The target is a PemK-like protein from Schleiferilactobacillus harbinensis, possibly one domain of it: METGDLCLFYVPYPEDSSGDGKTRPVAVLALSDGEHVLLYTVTTKYENKSATIKKQYAPIKQWQQAGLDHPSWIDVRGVLRVPRKLLEQRRVLWVGRLTAEDMTIWADYIRRRGKRA

The starting binder is a nanobody: QVQLVESGGGSVQAGGSLRLSCAASGSSISSYAMAWFRQAPGKGREGVAVISGSANYADAVKGRFTISQDNAKNTLYLQMNSLKPEDTAMYYCAANVLFIAVDGRFIVLEVDYWGQGTQVTVSS

Folding the sequences together gives this model.
């Protein structure tokens, strides 16, 4: 898994949830330590979000080319830091890869609004 | 914690060369993505080169600058050849750099540690 890859990953709901979660697309950002990655949540649920929340949702303009079934956004504040080995051990399903344009949009959103872990 | 001290800046005629050094202490630079930034008068700070296994360069310096590191000396280097007046800037060492490489370029997202900078002045 390299930066810009999309895969399906089990993402727990926020910590106040009773351990429930769901499998959803995530965008991978590989960290320079070679040991960890950041996983940014990908969602189709955009239209009903507040204007403030929409500002942290980076659009995936070429979502079909990236291997997604629907118009999708990257939540640049919905991030998990996980060991790289976890992705390999779980044999997570590879969905596709962001285009260069969408990686640039994603980077710009992280810079302005995002978290890195 | 890491502390970064740059050296090797100075004045040089266009076409000349300089080698910048960044001595790190407190942690091994082998654990980080390391970078050089620069800031010209009246301009924002911009990334010049980043190294994390492989090296990536800003378009303006490709083919002229080389980033390298010596892990045994815990030192980052920037070899600057064929210097131009537009290379005049304060140059900063950066450690623990988060970046995205795309289309032969890189986009810096965050920097944890900065040096104080070293001035490079290139006269025509």
């Amino acid at each position: 898994m390299e930066t810009g890859d999309l895969c399906l990953f089990y993402v727990p709901y926020p910590e106040d949830s009773s351990g429930d979660g769901k499998t959803r697309p995530v965008a991978v950002l590989a960290l320079s330590d070679g040991e960890h990655v950041l996983l940014y949540t990908v969602t189709t649920k955009y239209e009903n979000k507040s204007a403030t929340i929409k500002k942290q949702y980076a659009p995936i303009k070429q979502w079909q080319q990236a291997g997604l079934d629907h118009p999708s956004w990257i939540d640049v504040r919905g991030v998990l830091r996980v060991p790289r080995k976890l992705l390999e051990q779980r044999r997570v399903l590879w969905v596709g890869r962001l285009t260069a344009e969408d990686m640039t949009i994603w980077a710009d959103y992280i810079r302005r609004r995002g978290k890195r872990a | 914690q890491v502390q970064l001290v740059e050296s090797g800046g100075g004045s040089v005629q266009a076409g000349g060369s300089l080698r910048l050094s960044c001595a790190a202490s407190g942690s091994s630079i082998s654990s980080y993505a390391m970078a050089w930034f620069r800031q010209a008068p009246g301009k924002g700070r911009e990334g010049v080169a980043v190294i994390s296994g492989s090296a990536n360069y800003a378009d303006a310096v490709k083919g002229r600058f080389t980033i390298s590191q010596d892990n045994a000396k815990n030192t980052l280097y920037l070899q600057m050849n064929s210097l131009k007046p537009e290379d005049t800037a304060m140059y900063y060492c950066a450690a623990n750099v988060l970046f995205i490489a795309v289309d032969g370029r890189f986009i810096v997202l965050e920097v944890d540690y900065w040096g104080q900078g070293t001035q490079v002045t290139v006269s025509s």

Residues are numbered sequentially along each chain, not by an antibody scheme. Every structure and every shift in binding described here is a computed prediction, unconfirmed by experiment.

The nanobody sits on the target mainly through CDR3. Its I100 lies against target T3, L29, W106 and A107, while its V102, I107 and L109 line the target helix running from A100 to R111. Binder L98, E110 and D112 meet target R116, with D112 forming a salt bridge. Backbone hydrogen bonds link binder V108 to target R111, and A33 in CDR1 to target S32.

Each mutant is made from, and compared with, the template, meaning the best design so far. All swaps are in the binder.

## Mutant 1

What follows from S to M at position 52, L to Y at position 98 and I to L at position 100? S52 in CDR2 grazes target S32, L98 touches target R116, and I100 rests on target T3, L29, W106 and A107.

The mutant is expected to be a weaker binder, and the template stays. It has no reliable pose, and no single swap can be blamed.

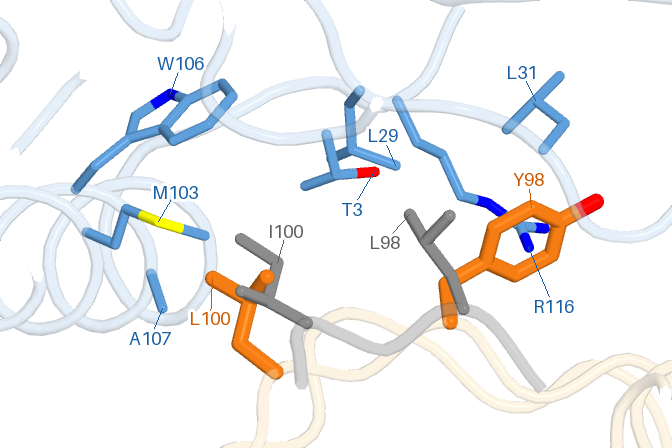
The swaps at positions 98 and 100 are overlaid on the template's pose near target L29, W106 and R116, with old side chains gray, new ones orange and target residues blue. Throughout, dashed lines are the polar contacts of just the one model drawn; the text follows the consensus of the predictions, so the two can differ.

## Mutant 2

How do S to Q at position 54, L to F at position 98 and I to M at position 100 fare? S54 has no lasting target contact, L98 meets target R116, and I100 meets target T3, L29, W106 and A107.

This is a predicted gain, and all three swaps enter the template. F98 adds target L29, L31 and L38, M100 adds target M103, and Q54 makes no consistent contact. Fuller coverage of a hydrophobic surface probably helps, though the credit cannot be divided.

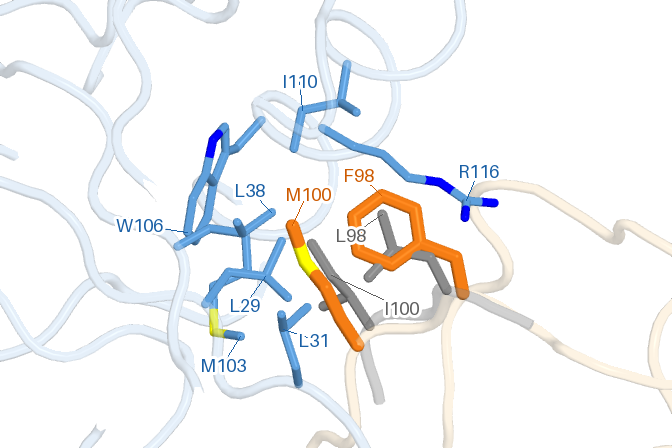
F replaces L at position 98 and M replaces I at position 100, beside target L29, L31, L38, M103 and W106.

## Mutant 3

What about V to L at position 97, R to L at position 105 and L to F at position 109? V97 brushes target S32, R105 has no regular partner, and L109 lies against target A107, I110 and R111.

The combination is predicted to be severely damaging and is dropped. No credible pose emerges. The larger ring at 109 may crowd the helix, but the other swaps could also be responsible.

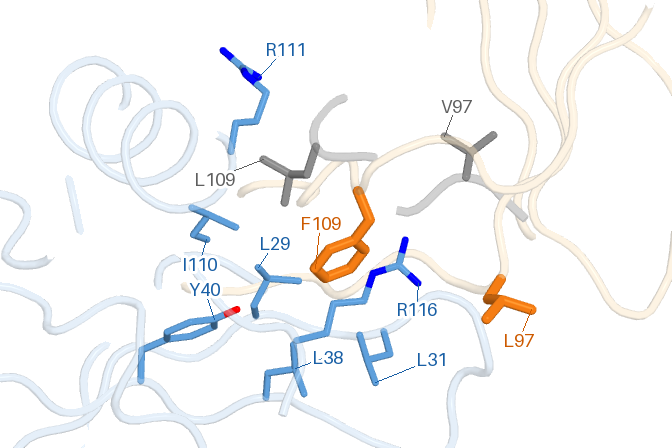
The swaps at positions 97 and 109 are superimposed on the template's pose near target L31, I110 and R111.

## Mutant 4

Does A to E at position 101 matter, when the alanine only skims target T3 and M103?

The modelled interface improves, and E101 is carried forward. The glutamate skims the same residues. Elsewhere, binder E110 gains contact with target K115, and binder D112 loses its salt bridge to target R116. These contacts do not clearly explain the gain.

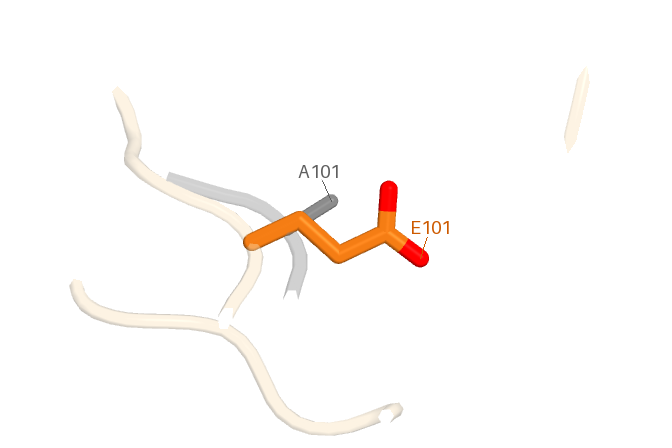
E replaces A at position 101, with no target residue near enough to be drawn.

## Mutant 5

What comes of F to W at position 98, E to Y at position 101 and D to V at position 103? F98 covers target L29, L31, L38 and R116. E101 lightly touches target T3 and M103, and D103 grazes target A100.

The result is a large predicted loss with no dependable pose, so the template stands. Tryptophan may be too bulky for the leucine patch, but the simultaneous removal of two negative charges clouds the cause.

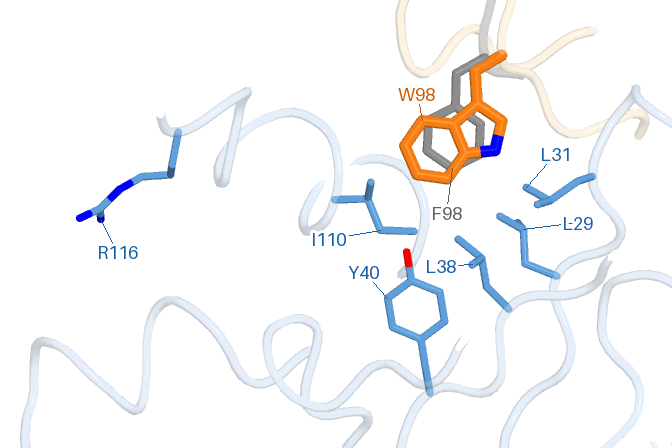
W replaces F at position 98, near target L29, L31, L38 and R116.

## Mutant 6

What is the effect of L to D at position 109, where the leucine nestles against target A107, I110 and R111?

The calculation strongly disfavors it, and L109 stays. The mutant cannot be placed with confidence. Although target R111 might seem a partner for an acid, aspartate probably sacrifices hydrophobic contact and brings a charge against nonpolar neighbours.

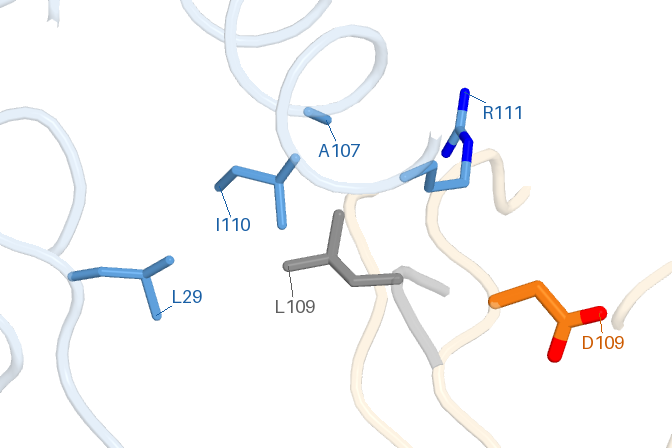
The L to D swap at position 109 is laid onto the template's pose beside target A107, I110 and R111.

## Mutant 7

How does I to H at position 107 turn out? The isoleucine rests on target T104 and A107.

The mutant is expected to be a much weaker binder and is set aside. Its pose is uncertain. A flat, polar ring likely suits this helix surface less well than a branched aliphatic side chain.

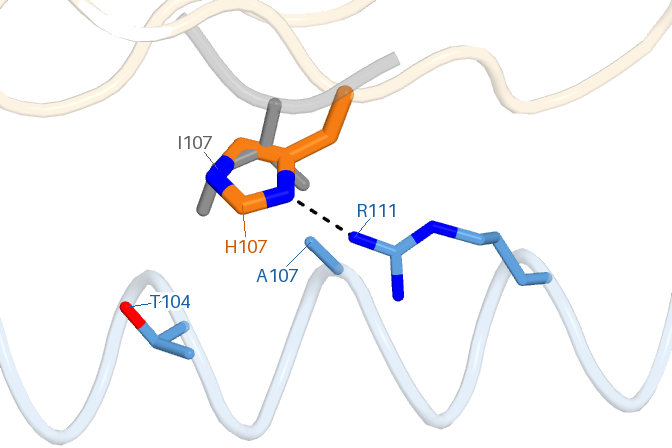
H replaces I at position 107, near target T104, A107 and R111.

## Mutant 8

What happens with F to Y at position 99, L to P at position 109 and D to E at position 112? F99 brushes target L29 and S32, L109 contacts target A107, I110 and R111, and D112 now forms a salt bridge with target K115.

The modelled interface deteriorates sharply, and no swap is kept. No clear pose is found. Proline could distort the backbone next to binder V108 and its hydrogen bond, although its effect is not isolated.

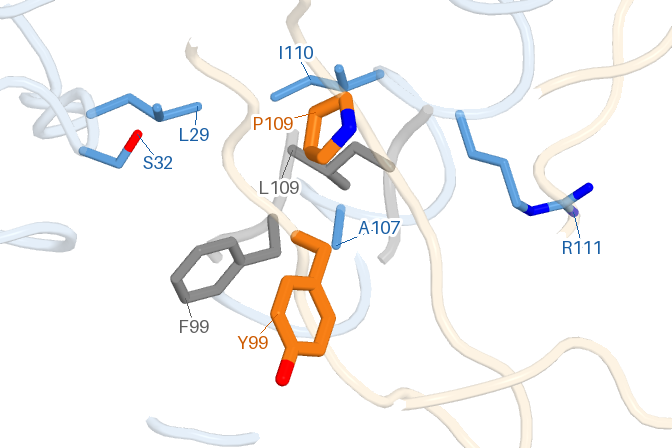
The swaps at positions 99 and 109 appear with target L29, S32, A107, I110 and R111.

## Mutant 9

Where do S to F at position 52, F to Y at position 98 and L to G at position 109 lead? S52 now hydrogen-bonds to the backbone of target S32. F98 lies on target L29, L31, L38 and R116, and L109 on target A107, I110 and R111.

They bring a large predicted loss, leaving the template in place. The binding position is unresolved. Each swap alters a contacting residue, and glycine removes a side chain altogether, so several causes are plausible.

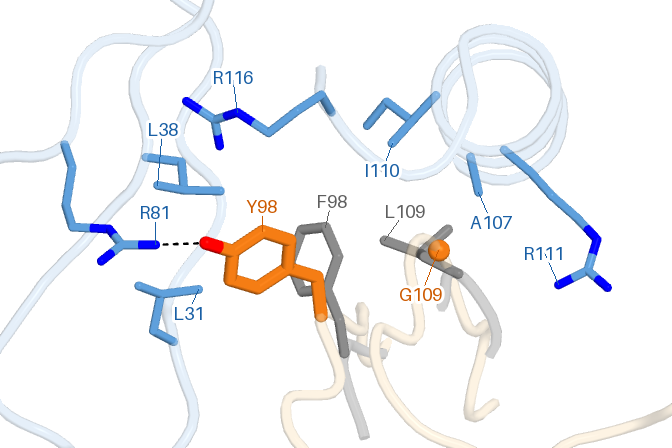
The swaps at positions 98 and 109 appear with target L31, L38, A107, I110 and R111.

## Mutant 10

What does S to N at position 52 do, given the serine's hydrogen bond to the backbone of target S32?

It is predicted to be highly damaging, and S52 remains. The mutant lacks a trustworthy pose. Asparagine can also donate a hydrogen bond, but may be too large for this close approach to the target loop.

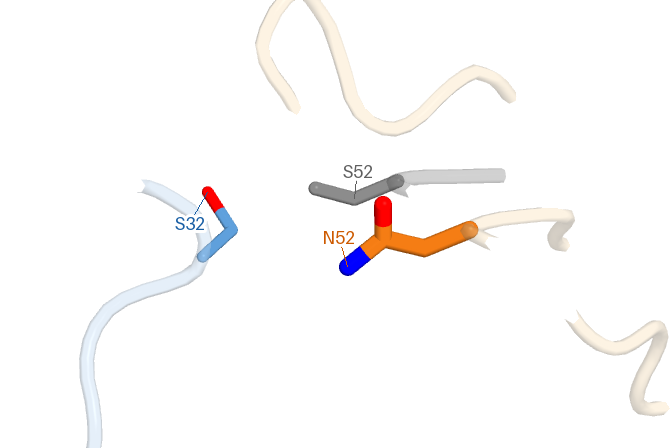
N replaces S at position 52, beside target S32.

## Mutant 11

How is M to F at position 100 received? The methionine sits among target T3, L29, M103, W106 and A107.

The calculation disfavors it heavily, so M100 is retained. No convincing pose results. Both residues are hydrophobic, which suggests that shape matters: methionine can bend into a space that a rigid ring may not fit.

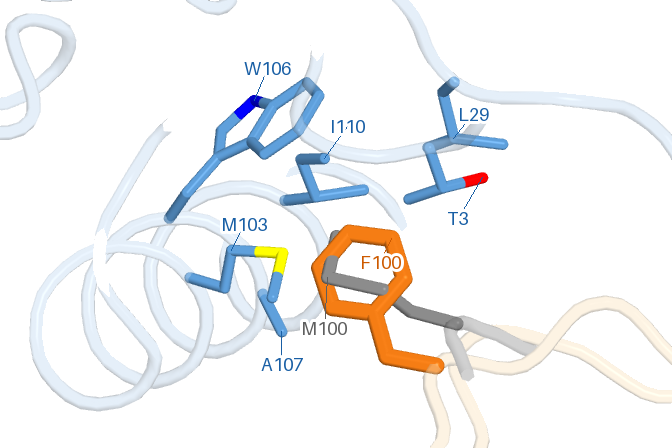
F replaces M at position 100, among target T3, L29, M103, W106 and A107.

## Mutant 12

What results from I to Y at position 107, where the isoleucine touches target T104 and A107?

A far weaker binder is expected, and the template is unchanged. The placement is again unreliable. Together with histidine, tyrosine suggests that rings bearing polar groups sit poorly on this part of the helix.

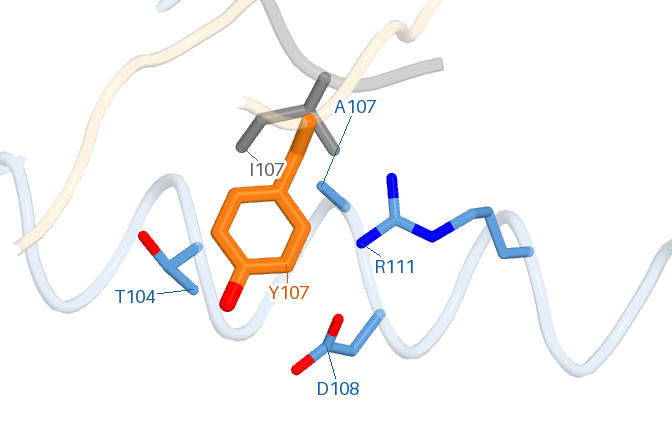
Y replaces I at position 107, near target T104, A107, D108 and R111.

## Mutant 13

And S to D at position 52, replacing the serine that bonds to the backbone of target S32?

This is a steep predicted loss, and the swap is discarded. No well-defined pose is obtained. Aspartate is larger than serine and normally cannot donate a side-chain hydrogen bond, and its charge may be unwelcome near target D33. Every replacement tried here adds bulk, which may be the shared problem.

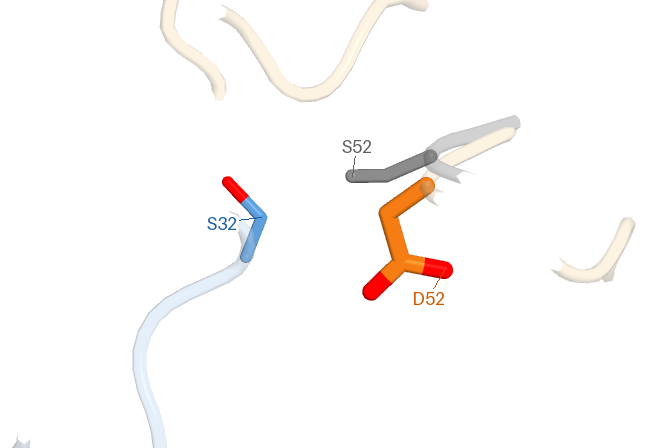
D replaces S at position 52, beside target S32.

## Mutant 14

What follows from F to T at position 99, where the ring only brushes target L29 and S32?

The swap is predicted to be highly advantageous, and T99 joins the template. Threonine itself merely grazes target L29, but CDR2 engages: binder S52 rests against target S32, Q54 meets target D33, and N56 hydrogen-bonds to the backbone of target S32. Binder I107 loses contact with target T104, and binder E110 with target K115. Removing a bulky ring probably lets CDR2 settle against the target loop.

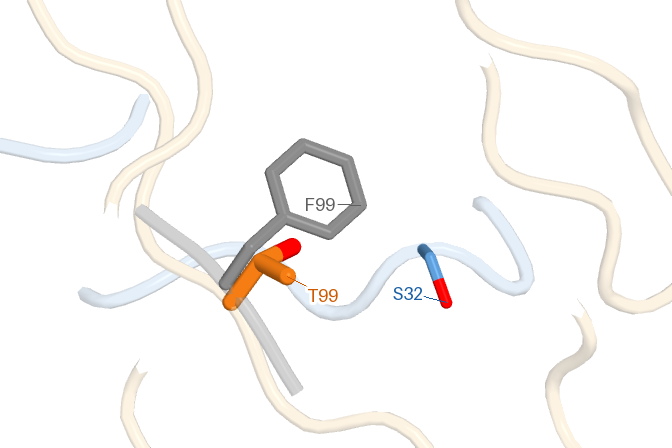
T replaces F at position 99, near target S32.

## Mutant 15

How does M to W at position 100 fare? In this template the methionine contacts target L29, M103, W106 and A107.

The modelled interface deteriorates badly, and methionine stays. The mutant has no dependable placement. As with phenylalanine, a broad, rigid side chain appears ill suited to a site that accommodates isoleucine or methionine.

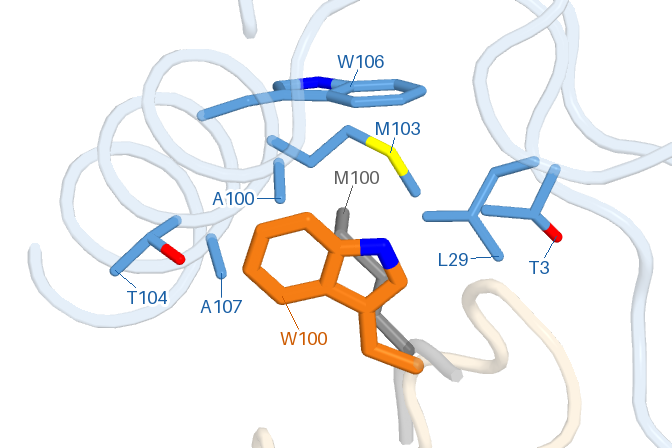
The M to W swap at position 100 is overlaid on the template's pose among target L29, M103, W106 and A107.

## Mutant 16

What does F to Y at position 98 do on its own? The phenylalanine covers target L29, L31 and L38.

It is strongly disfavored by the calculation, and F98 is kept. Of those leucines, tyrosine retains only L31. Binder Q54 also loses target D33, and binder N56 loses its hydrogen bond to target S32. The added hydroxyl may push the ring off the nonpolar patch and shift CDR2 with it.

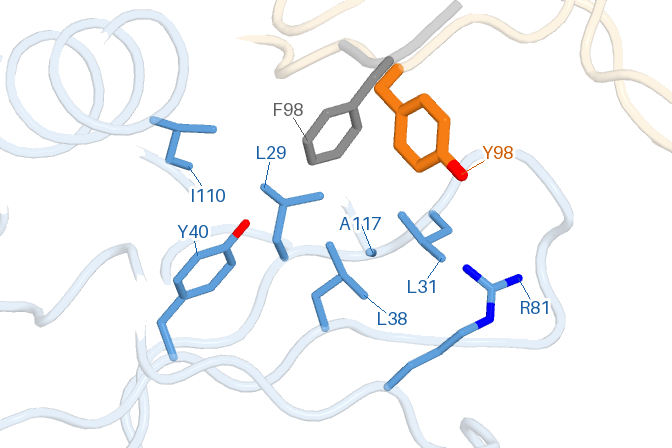
Y replaces F at position 98, near target L29, L31, L38 and Y40.

## Mutant 17

What about F to E at position 98, again replacing the ring on target L29, L31 and L38?

The mutant is expected to be a weaker binder, though the drop is milder than with tyrosine, and the template holds. E98 touches target L31 and hydrogen-bonds to both the backbone and side chain of target S32. Binder S52 trades its packing against target S32 for a hydrogen bond to that residue's backbone, binder I107 regains target T104, and binder L109 reaches target L29. However, the Q54 and N56 contacts disappear. The new bonds probably compensate only partly for lost leucine coverage and CDR2 contact.

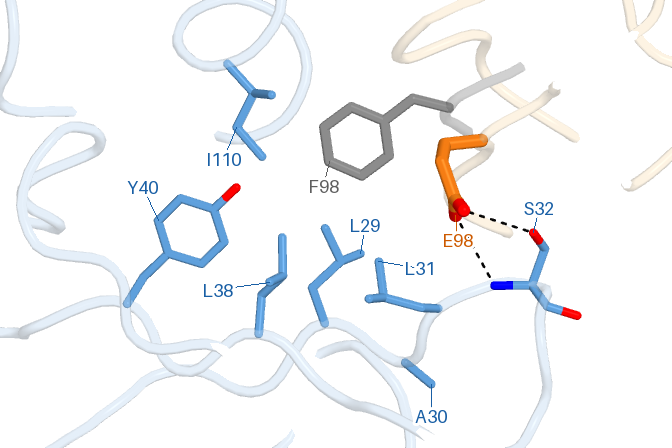
E replaces F at position 98, near target L29, L31, S32 and L38.

## The resulting design

The best design overall is mutant 14: QVQLVESGGGSVQAGGSLRLSCAASGSSISSYAMAWFRQAPGKGREGVAVISGQANYADAVKGRFTISQDNAKNTLYLQMNSLKPEDTAMYYCAANVFTMEVDGRFIVLEVDYWGQGTQVTVSS

It carries S to Q at position 54, L to F at position 98, F to T at position 99, I to M at position 100 and A to E at position 101. It is expected to be a much stronger binder than the start, and its interface is modelled with confidence.

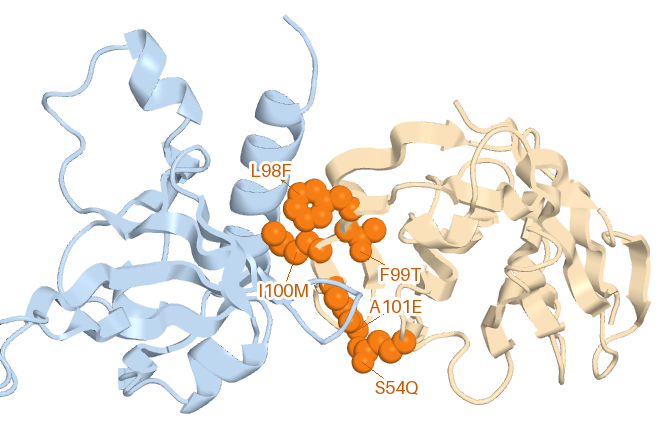
The final complex shows the target in pale blue, the binder in pale orange and the side chains that differ from the start as orange spheres.

## What this target wants

The predictions favor a hydrophobic CDR3 of closely fitting shape. Binder position 98 suits phenylalanine, covering target L29, L31 and L38. Position 100 suits flexible methionine, lying among target L29, M103, W106 and A107. Along the target helix, the favored design keeps aliphatic side chains: binder V102 on A100 and M103, binder I107 on A107, and binder L109 on A107 and I110. Binder V108 adds a backbone hydrogen bond to target R111.

They also favor threonine over phenylalanine at position 99, apparently allowing binder S52, Q54 and N56 to engage the target loop from S32 to G34. Position 52 does best as a small serine. Glutamate is preferred to alanine at 101, for unclear reasons.

The single swaps that the predictions advise against are tyrosine or glutamate at 98, phenylalanine or tryptophan at 100, histidine or tyrosine at 107, aspartate at 109, and asparagine or aspartate at 52.